Side-chain replacements in an antibody Fv directed at a flavodoxin-like protein

A helical glutamate stood out at the site studied here, engaged by several heavy-chain residues at once. It belonged to the target, a flavodoxin-like fold domain-containing protein from Coriobacteriales. All structures and outcomes were computed, and none was measured.

Target sequence: MPGKAVASAAVIHLAPPKGTPMSTLIVYCHPYEQSFCHAMLDALCERYDREGTPYQVIDLHADGFDPVLSRDELAVYGEGTALDPLVTRYQGLIAGADRLVFIFPIWWNDMPAMLKGWLDKVLLQGFSWEPTGAGLKGTLTYITSAEVYTASSNPTEFLREQTGDAIQRMFIEGTLWQLGIPAGTWENFGSMDVSTEEERTAFLRRLAGKDE

Starting Fv: VH: EVKLHQSGAELVNPGASVKISCKAPGYTPTSSLYEWVKQRPGHGLEWIGEILTGNGDTNYNEKFKDKATFTADTSSNTAYMQLSSLTSDDSAVYYCAKTNFRYWGQGTTVTVSS VL: DIELTQSPSSMYASLGERVTITCKASQDEMMLVNWFQQKPGKSPKTLIYHIRKLADGVPSRFSGSGSGQDYSLIISSLEFEDMGIYYCLQYTEKPYTFGGGTKLELK

A model of the two together, with the target as the first chain:
Amino acid sequence: MPGKAVASAAVIHLAPPKGTPMSTLIVYCHPYEQSFCHAMLDALCERYDREGTPYQVIDLHADGFDPVLSRDELAVYGEGTALDPLVTRYQGLIAGADRLVFIFPIWWNDMPAMLKGWLDKVLLQGFSWEPTGAGLKGTLTYITSAEVYTASSNPTEFLREQTGDAIQRMFIEGTLWQLGIPAGTWENFGSMDVSTEEERTAFLRRLAGKDE
Amino acid sequence: EVKLHQSGAELVNPGASVKISCKAPGYTPTSSLYEWVKQRPGHGLEWIGEILTGNGDTNYNEKFKDKATFTADTSSNTAYMQLSSLTSDDSAVYYCAKTNFRYWGQGTTVTVSS
Amino acid sequence: DIELTQSPSSMYASLGERVTITCKASQDEMMLVNWFQQKPGKSPKTLIYHIRKLADGVPSRFSGSGSGQDYSLIISSLEFEDMGIYYCLQYTEKPYTFGGGTKLELK
């Protein structure tokens, strides 16, 4: 005889379990497979594979992502409606992640246009934030950390001290923080044009968790 | 609570057509993406398709492409679904929804007499 | 097409009981999922959207979770007004598809 579907009342203060195992979502933005950004992606994936850390990769260039917010998209923007099927797929990946990783080159002191367009089109009302009476409330609070890895021709200290520290101040402390993601870090491999193979290899080994 | 308003129930003969309207109350936005859904008695819900009212662009579930035709009135931001060549299988409640299926219409019952 | 399989198809539960309804996708693909409640003769009412976000006016006893193929709706402490049929929907891959429903009845 099948029993009743009766269970003891659960303690309401216990957080509900997350669904499928927690995942790291990597957002990778570079057009070339032979780039240092791609080498950084490879190093992190190697580490995650070795550690058994579940992860997913968004490769914006390989997906052919269109970064331009179109006229039709703007017309439904206030409803938080996505018209681009890649956007809804990316939102699904974000919704399944508890940790974000961004990998991109520094172009003109900031992220590439394609990644900025990803922010513009993906981080919609109802998905990543809700209006409040005086402002907004970020809703990506289940994402507990973000890590940003970049490469630049300029030295890192030039980016921090002379050109406004845009990744740290605007992206991490601004945008990600507004979305409810408070624990961001930024590592940049600067001075690429004058770097040695030893310097690049050491940086990649550290990302891969091989640096003792 | 936002509810979408749909046109009223229809009792129709086999082979006829019916046109159902859907509109949000209050302010008329420039464009909306309206979703259409079918529910037959004792059956679940089936997505029929969608229309973007600002430009008339549509996406249809292949199952319904020869049954349903979407149109829109851009100035009133009203979506329409026409069902053609009606049979008893088309007797159902039809819903509209919008804003990622967060808001639903009250439903329009279509009954095809035998 | 992504098929969504809801479990259970029906159940009886007591007031105050913790209820879990599951929705399993036929493909291992990250999706956006909504949960709806439908009372007899009424239109669907959205409880949860974007997997875990509580819709306006919905009591905090409702929650959602999941990723990949596995999604859940949870009612932490069942109330009399929670009787009805519950549906999941994925709206990431067209055609959008609904689960078959879960009828929840008071014991």

Binder residues are marked HC (heavy chain) or LC (light chain) and numbered sequentially along each chain; unmarked residues are the target's. Initially, HC faced that glutamate, E79, and nearby D72, while LC covered the helix from T88 to A95 and the region around F127 and E130.

Trial 1. HC T99I with LC K94A was expected to improve binding. In CDR-H3, isoleucine lay against E79 as threonine had, while CDR-L3 position 94 made no lasting contact in either form. Isoleucine may have covered the glutamate's aliphatic stem better, but neither replacement was tested alone. Both were carried forward.

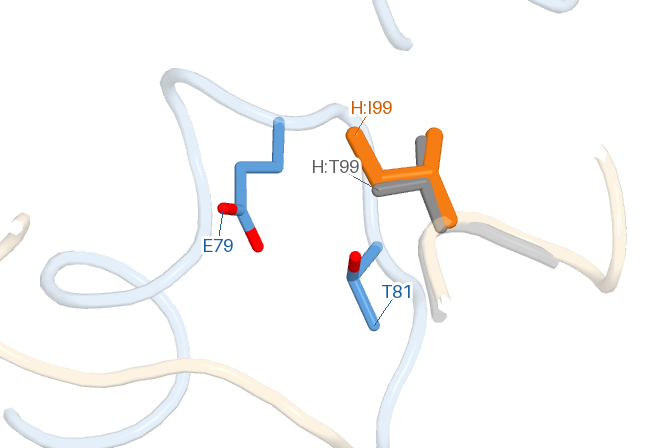
HC T99I near E79 and T81, with the old side chain gray, the new one orange and target residues blue. In every panel, a dashed line is a polar contact in that particular model; the description keeps to bonds found in a majority of the models.

Trial 2. Against the best design so far, LC R52V with LC K53L ranked far lower for predicted binding. In CDR-L2, LC R52 had hydrogen-bonded to the A95 backbone and rested on Y142. LC K53 had bonded to T139 and the G126 and F127 backbones, and paired with E130. Aliphatic side chains cannot supply such bonds, which may explain why no reliable binding arrangement emerged. The pair was discarded.

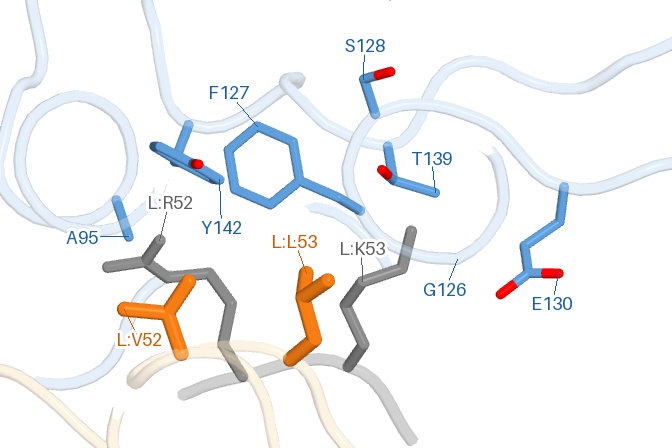
LC R52V and LC K53L with A95, G126, F127, E130, T139 and Y142.

Trial 3. With HC P29Y, modelled binding was likely about equal to that of the best design so far. The CDR-H1 proline had only grazed E79, whereas tyrosine lay against G78 and E79 and hydrogen-bonded to the G78 backbone. HC Y27 also engaged E79. These added contacts brought no clear advantage, and proline stayed.

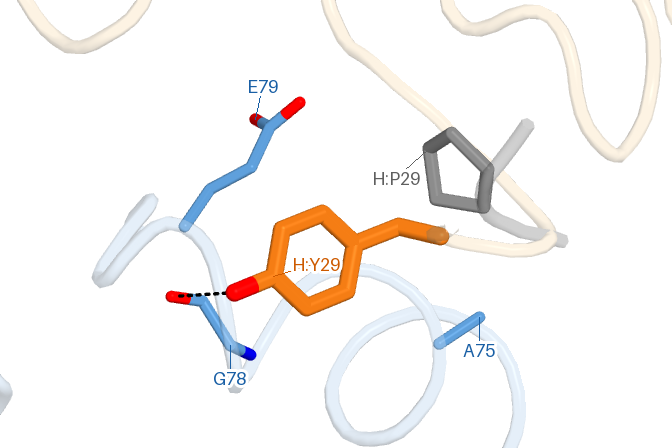
HC P29Y beside A75, G78 and E79.

Trial 4. HC S31D sent predicted binding sharply downward. This CDR-H1 serine had brushed A75, V76 and E79. Aspartate leaned on A75 but brought a negative charge close to D72, and the resulting repulsion probably outweighed new contacts between HC Y27 and E79. Serine was retained.

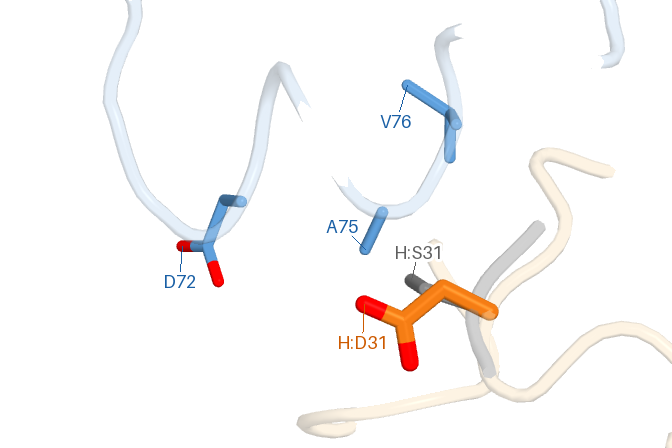
HC S31D beside D72, A75 and V76.

Trial 5. In the variant combining HC K98R and LC L32Y, computed recognition of the target was far poorer. The CDR-H3 lysine had formed a salt bridge with E79, and the CDR-L1 leucine had sat against Q91 and G92. The variant could not be placed on the target with confidence. Arginine preserves the charge, so added bulk at either position was a plausible cause. Neither replacement was kept.

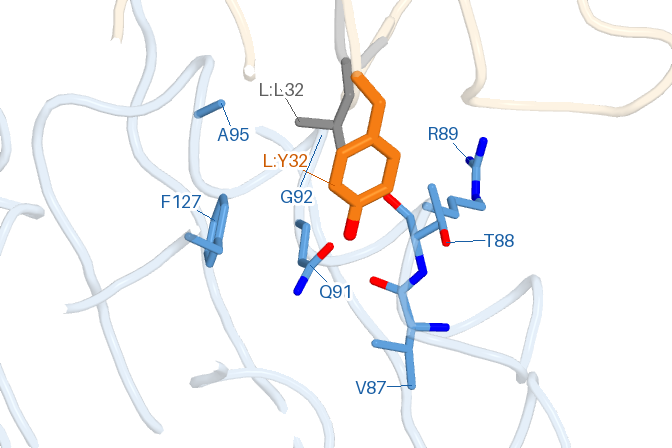
LC L32Y, laid onto the earlier design's pose, near T88, Q91, G92 and F127.

Trial 6. LC Y91F amounted to a large predicted improvement. Both aromatic residues at this CDR-L3 position made only glancing contact with T88, so direct contacts did not explain it. Elsewhere, HC R102 gained a salt bridge with E130, and LC E29 settled against R89 and L93. Removing the hydroxyl may have let the surrounding loops seat better. This variant became the best design so far.

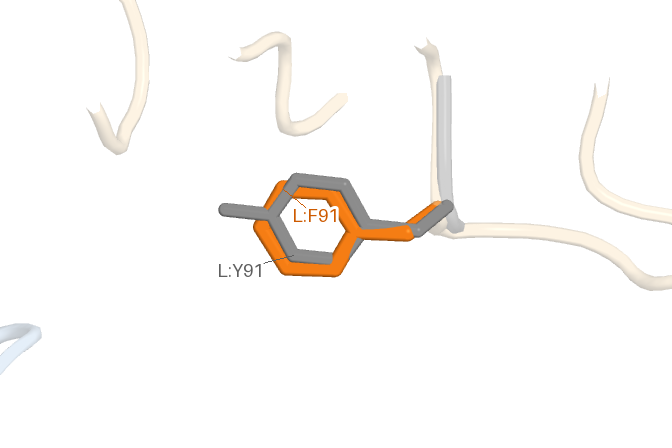
LC Y91F, with no target residue close enough to be drawn.

Trial 7. HC L52Y with LC R52K was expected to weaken binding. The CDR-H2 tyrosine kept leucine's contact with L83 and added a hydrogen bond to D72, while lysine reproduced arginine's contacts with A95 and Y142. However, HC N55 lost its own bond to D72, and the bridge from HC R102 to E130 disappeared. The new bond thus seemed an exchange rather than a gain, although neither replacement could be blamed alone. Both were dropped.

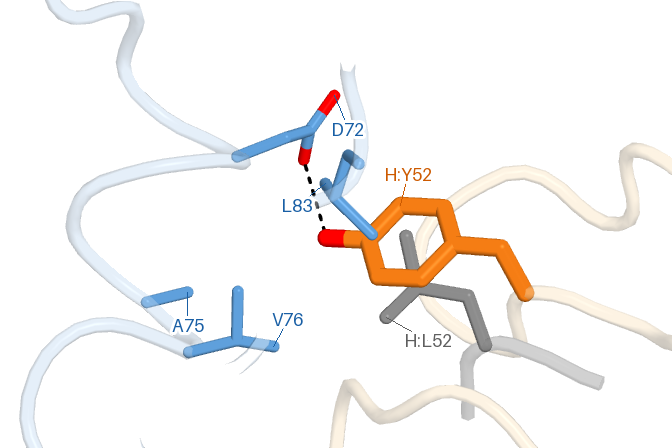
HC L52Y near D72, A75, V76 and L83.

Trial 8. Compared with the best design so far, HC S31T with HC K98M ranked lower for predicted binding. Threonine skimmed A75, V76 and E79 just as serine had. Uncharged methionine gave up the salt bridge with E79, and the bridge from HC R102 to E130 also vanished. The missing charge was the likelier cause, though it was not isolated. The pair was set aside.

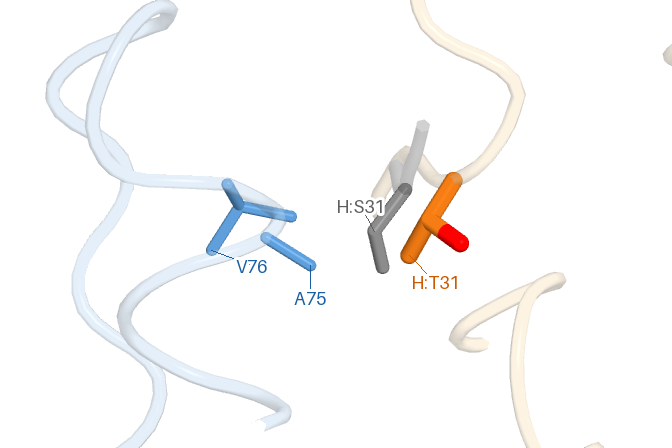
HC S31T beside A75 and V76.

Trial 9. With LC T92G, computed binding was likely much the same as before. The CDR-L3 threonine had rested on T88, which glycine scarcely reached, and contacts of LC H50 with G126 and LC K53 with T139 loosened. The side chain apparently contributed little, but without a gain the replacement was not adopted.

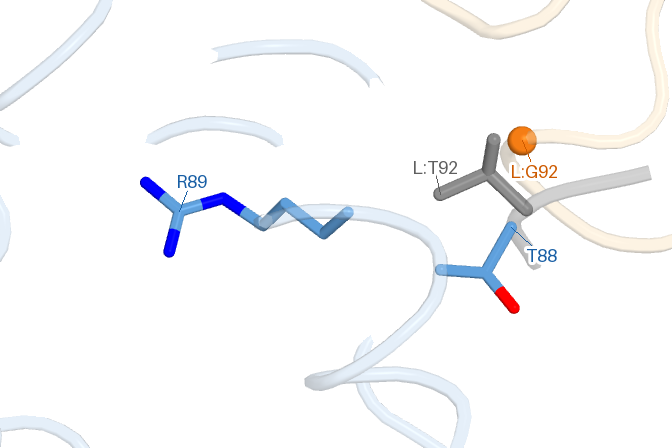
LC T92G near T88 and R89.

Trial 10. LC T92Y moved predicted binding downward. Tyrosine extended the contact from T88 to R89, and HC L33 gained a backbone hydrogen bond to E79, but LC E29 lost its hold on R89 and L93. Since glycine had been tolerated, the large ring probably crowded a neighbour. Threonine remained.

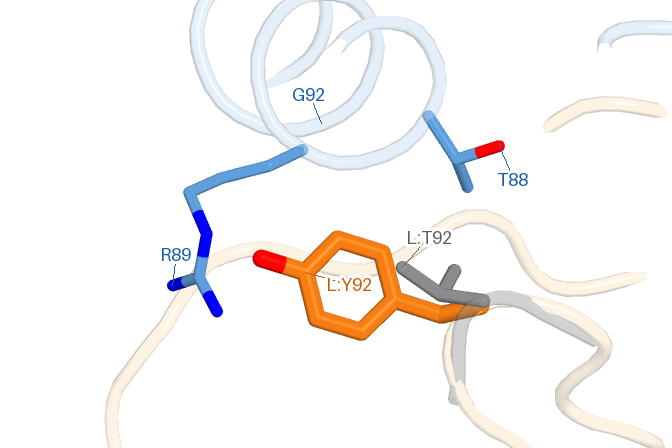
LC T92Y near T88, R89 and G92, with the old binder laid onto the new pose.

Trial 11. In the LC L32T variant, modelled recognition was far poorer. Leucine had covered Q91, G92 and F127; threonine instead hydrogen-bonded to the backbones of T88 and G92. The Fv shifted, gaining bonds to A82 and G126 but drawing LC E29 away from R89 and L93. These polar contacts apparently could not replace leucine's hydrophobic fit, and leucine was kept.

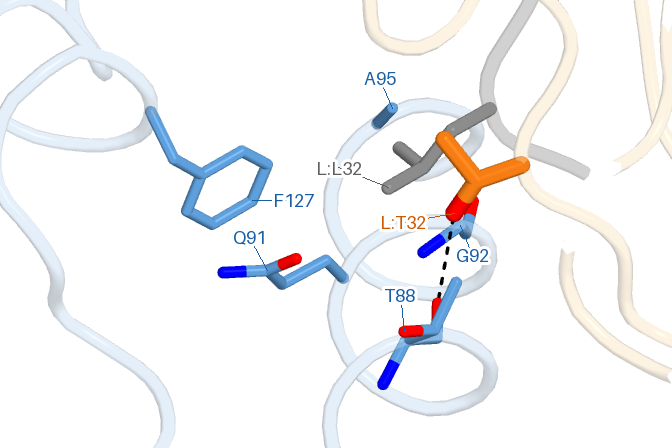
LC L32T near T88, Q91, G92, A95 and F127.

Trial 12. HC R102N with LC I51K was a large predicted setback, leaving no dependable model of the complex. Asparagine removed the CDR-H3 charge that had paired with E130, while lysine put a charge where the CDR-L2 isoleucine had met the nonpolar A95. Either could have been responsible, and both were rejected.

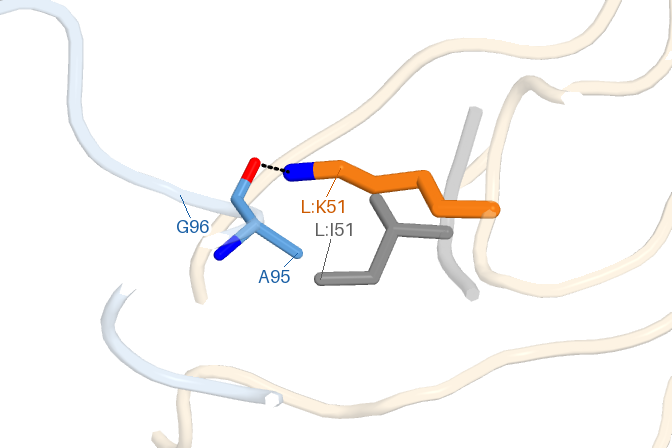
LC I51K beside A95 and G96.

Trial 13. LC Y49I was expected to leave binding roughly as it was. The framework tyrosine had hydrogen-bonded to E130, whereas isoleucine had no persistent target contact. LC K53 formed a salt bridge with E130 and relinquished its bonds to F127 and T139, which may have balanced the loss. The replacement was not carried forward.

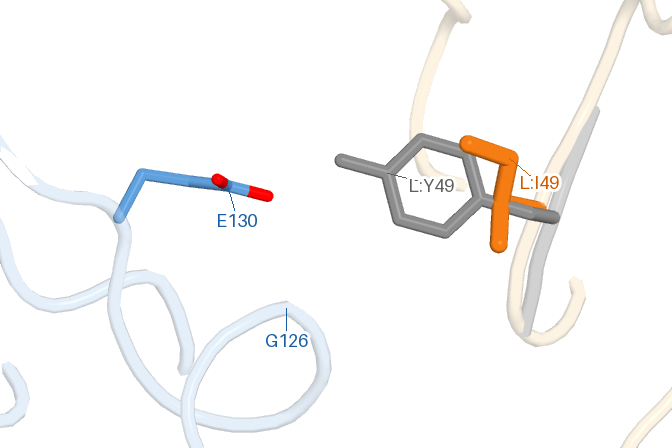
LC Y49I near G126 and E130.

Trial 14. Set against the best design so far, LC R52F ranked lower for predicted binding. Phenylalanine lay against A95 and Y142 but could not donate arginine's hydrogen bond to the A95 backbone, and LC K53 sat less closely on T139. Packing alone seemed insufficient here, so arginine stayed.

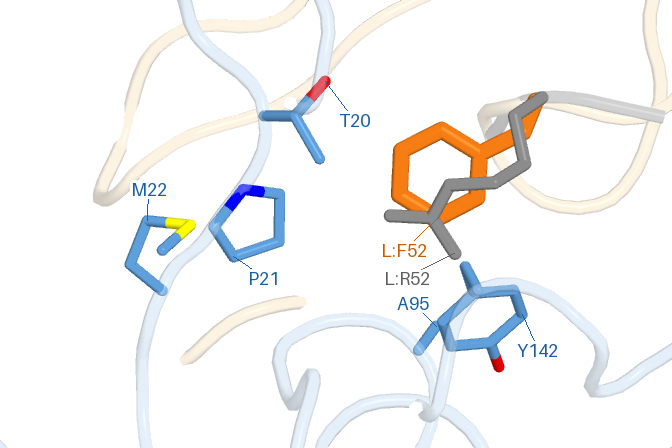
LC R52F near T20, P21, M22, A95 and Y142.

Trial 15. With LC H50F, predicted binding was likely about unchanged. Phenylalanine preserved the CDR-L2 histidine's packing against G126 and F127 without its hydrogen bond to the G126 backbone. HC S31 gained contact with A75, while LC E29 left R89 and L93, and LC L32 left F127. Either ring appeared adequate, and histidine was retained.

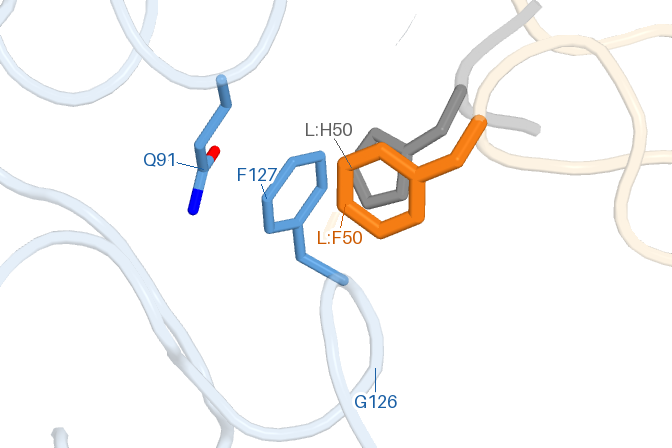
LC H50F near Q91, G126 and F127.

The best design overall was that of trial 6, carrying HC T99I, LC Y91F and LC K94A. Its interface was modelled with confidence, and its predicted binding was far better than that of the starting Fv.

Final Fv: VH: EVKLHQSGAELVNPGASVKISCKAPGYTPTSSLYEWVKQRPGHGLEWIGEILTGNGDTNYNEKFKDKATFTADTSSNTAYMQLSSLTSDDSAVYYCAKINFRYWGQGTTVTVSS VL: DIELTQSPSSMYASLGERVTITCKASQDEMMLVNWFQQKPGKSPKTLIYHIRKLADGVPSRFSGSGSGQDYSLIISSLEFEDMGIYYCLQFTEAPYTFGGGTKLELK

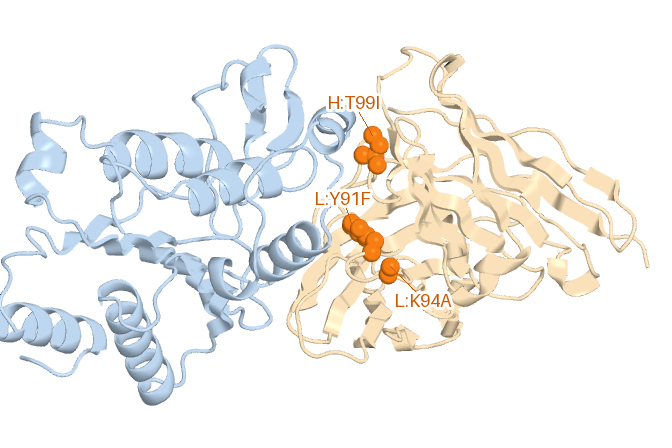
The final complex, with the target pale blue, the binder pale orange and side chains differing from the start as orange spheres.

For this target, the predictions favored positive partners for both glutamates: lysine at HC 98 for E79, alongside isoleucine at HC 99, and arginine at HC 102 for E130. The helix around G92 and A95 suited aliphatic residues at LC 32 and LC 51, while long, basic donors at LC 52 and LC 53 served the backbones of A95, G126 and F127. Several of these preferences rested on paired replacements and remained tentative. The clearest single gain came from phenylalanine at LC 91, just behind the interface, whereas LC 49, LC 50 and HC 29 tolerated the substitutes tried. The predictions argued against an acid at HC 31 near D72, a bulky ring at LC 92, a small polar residue at LC 32 and loss of the hydrogen-bond donor at LC 52.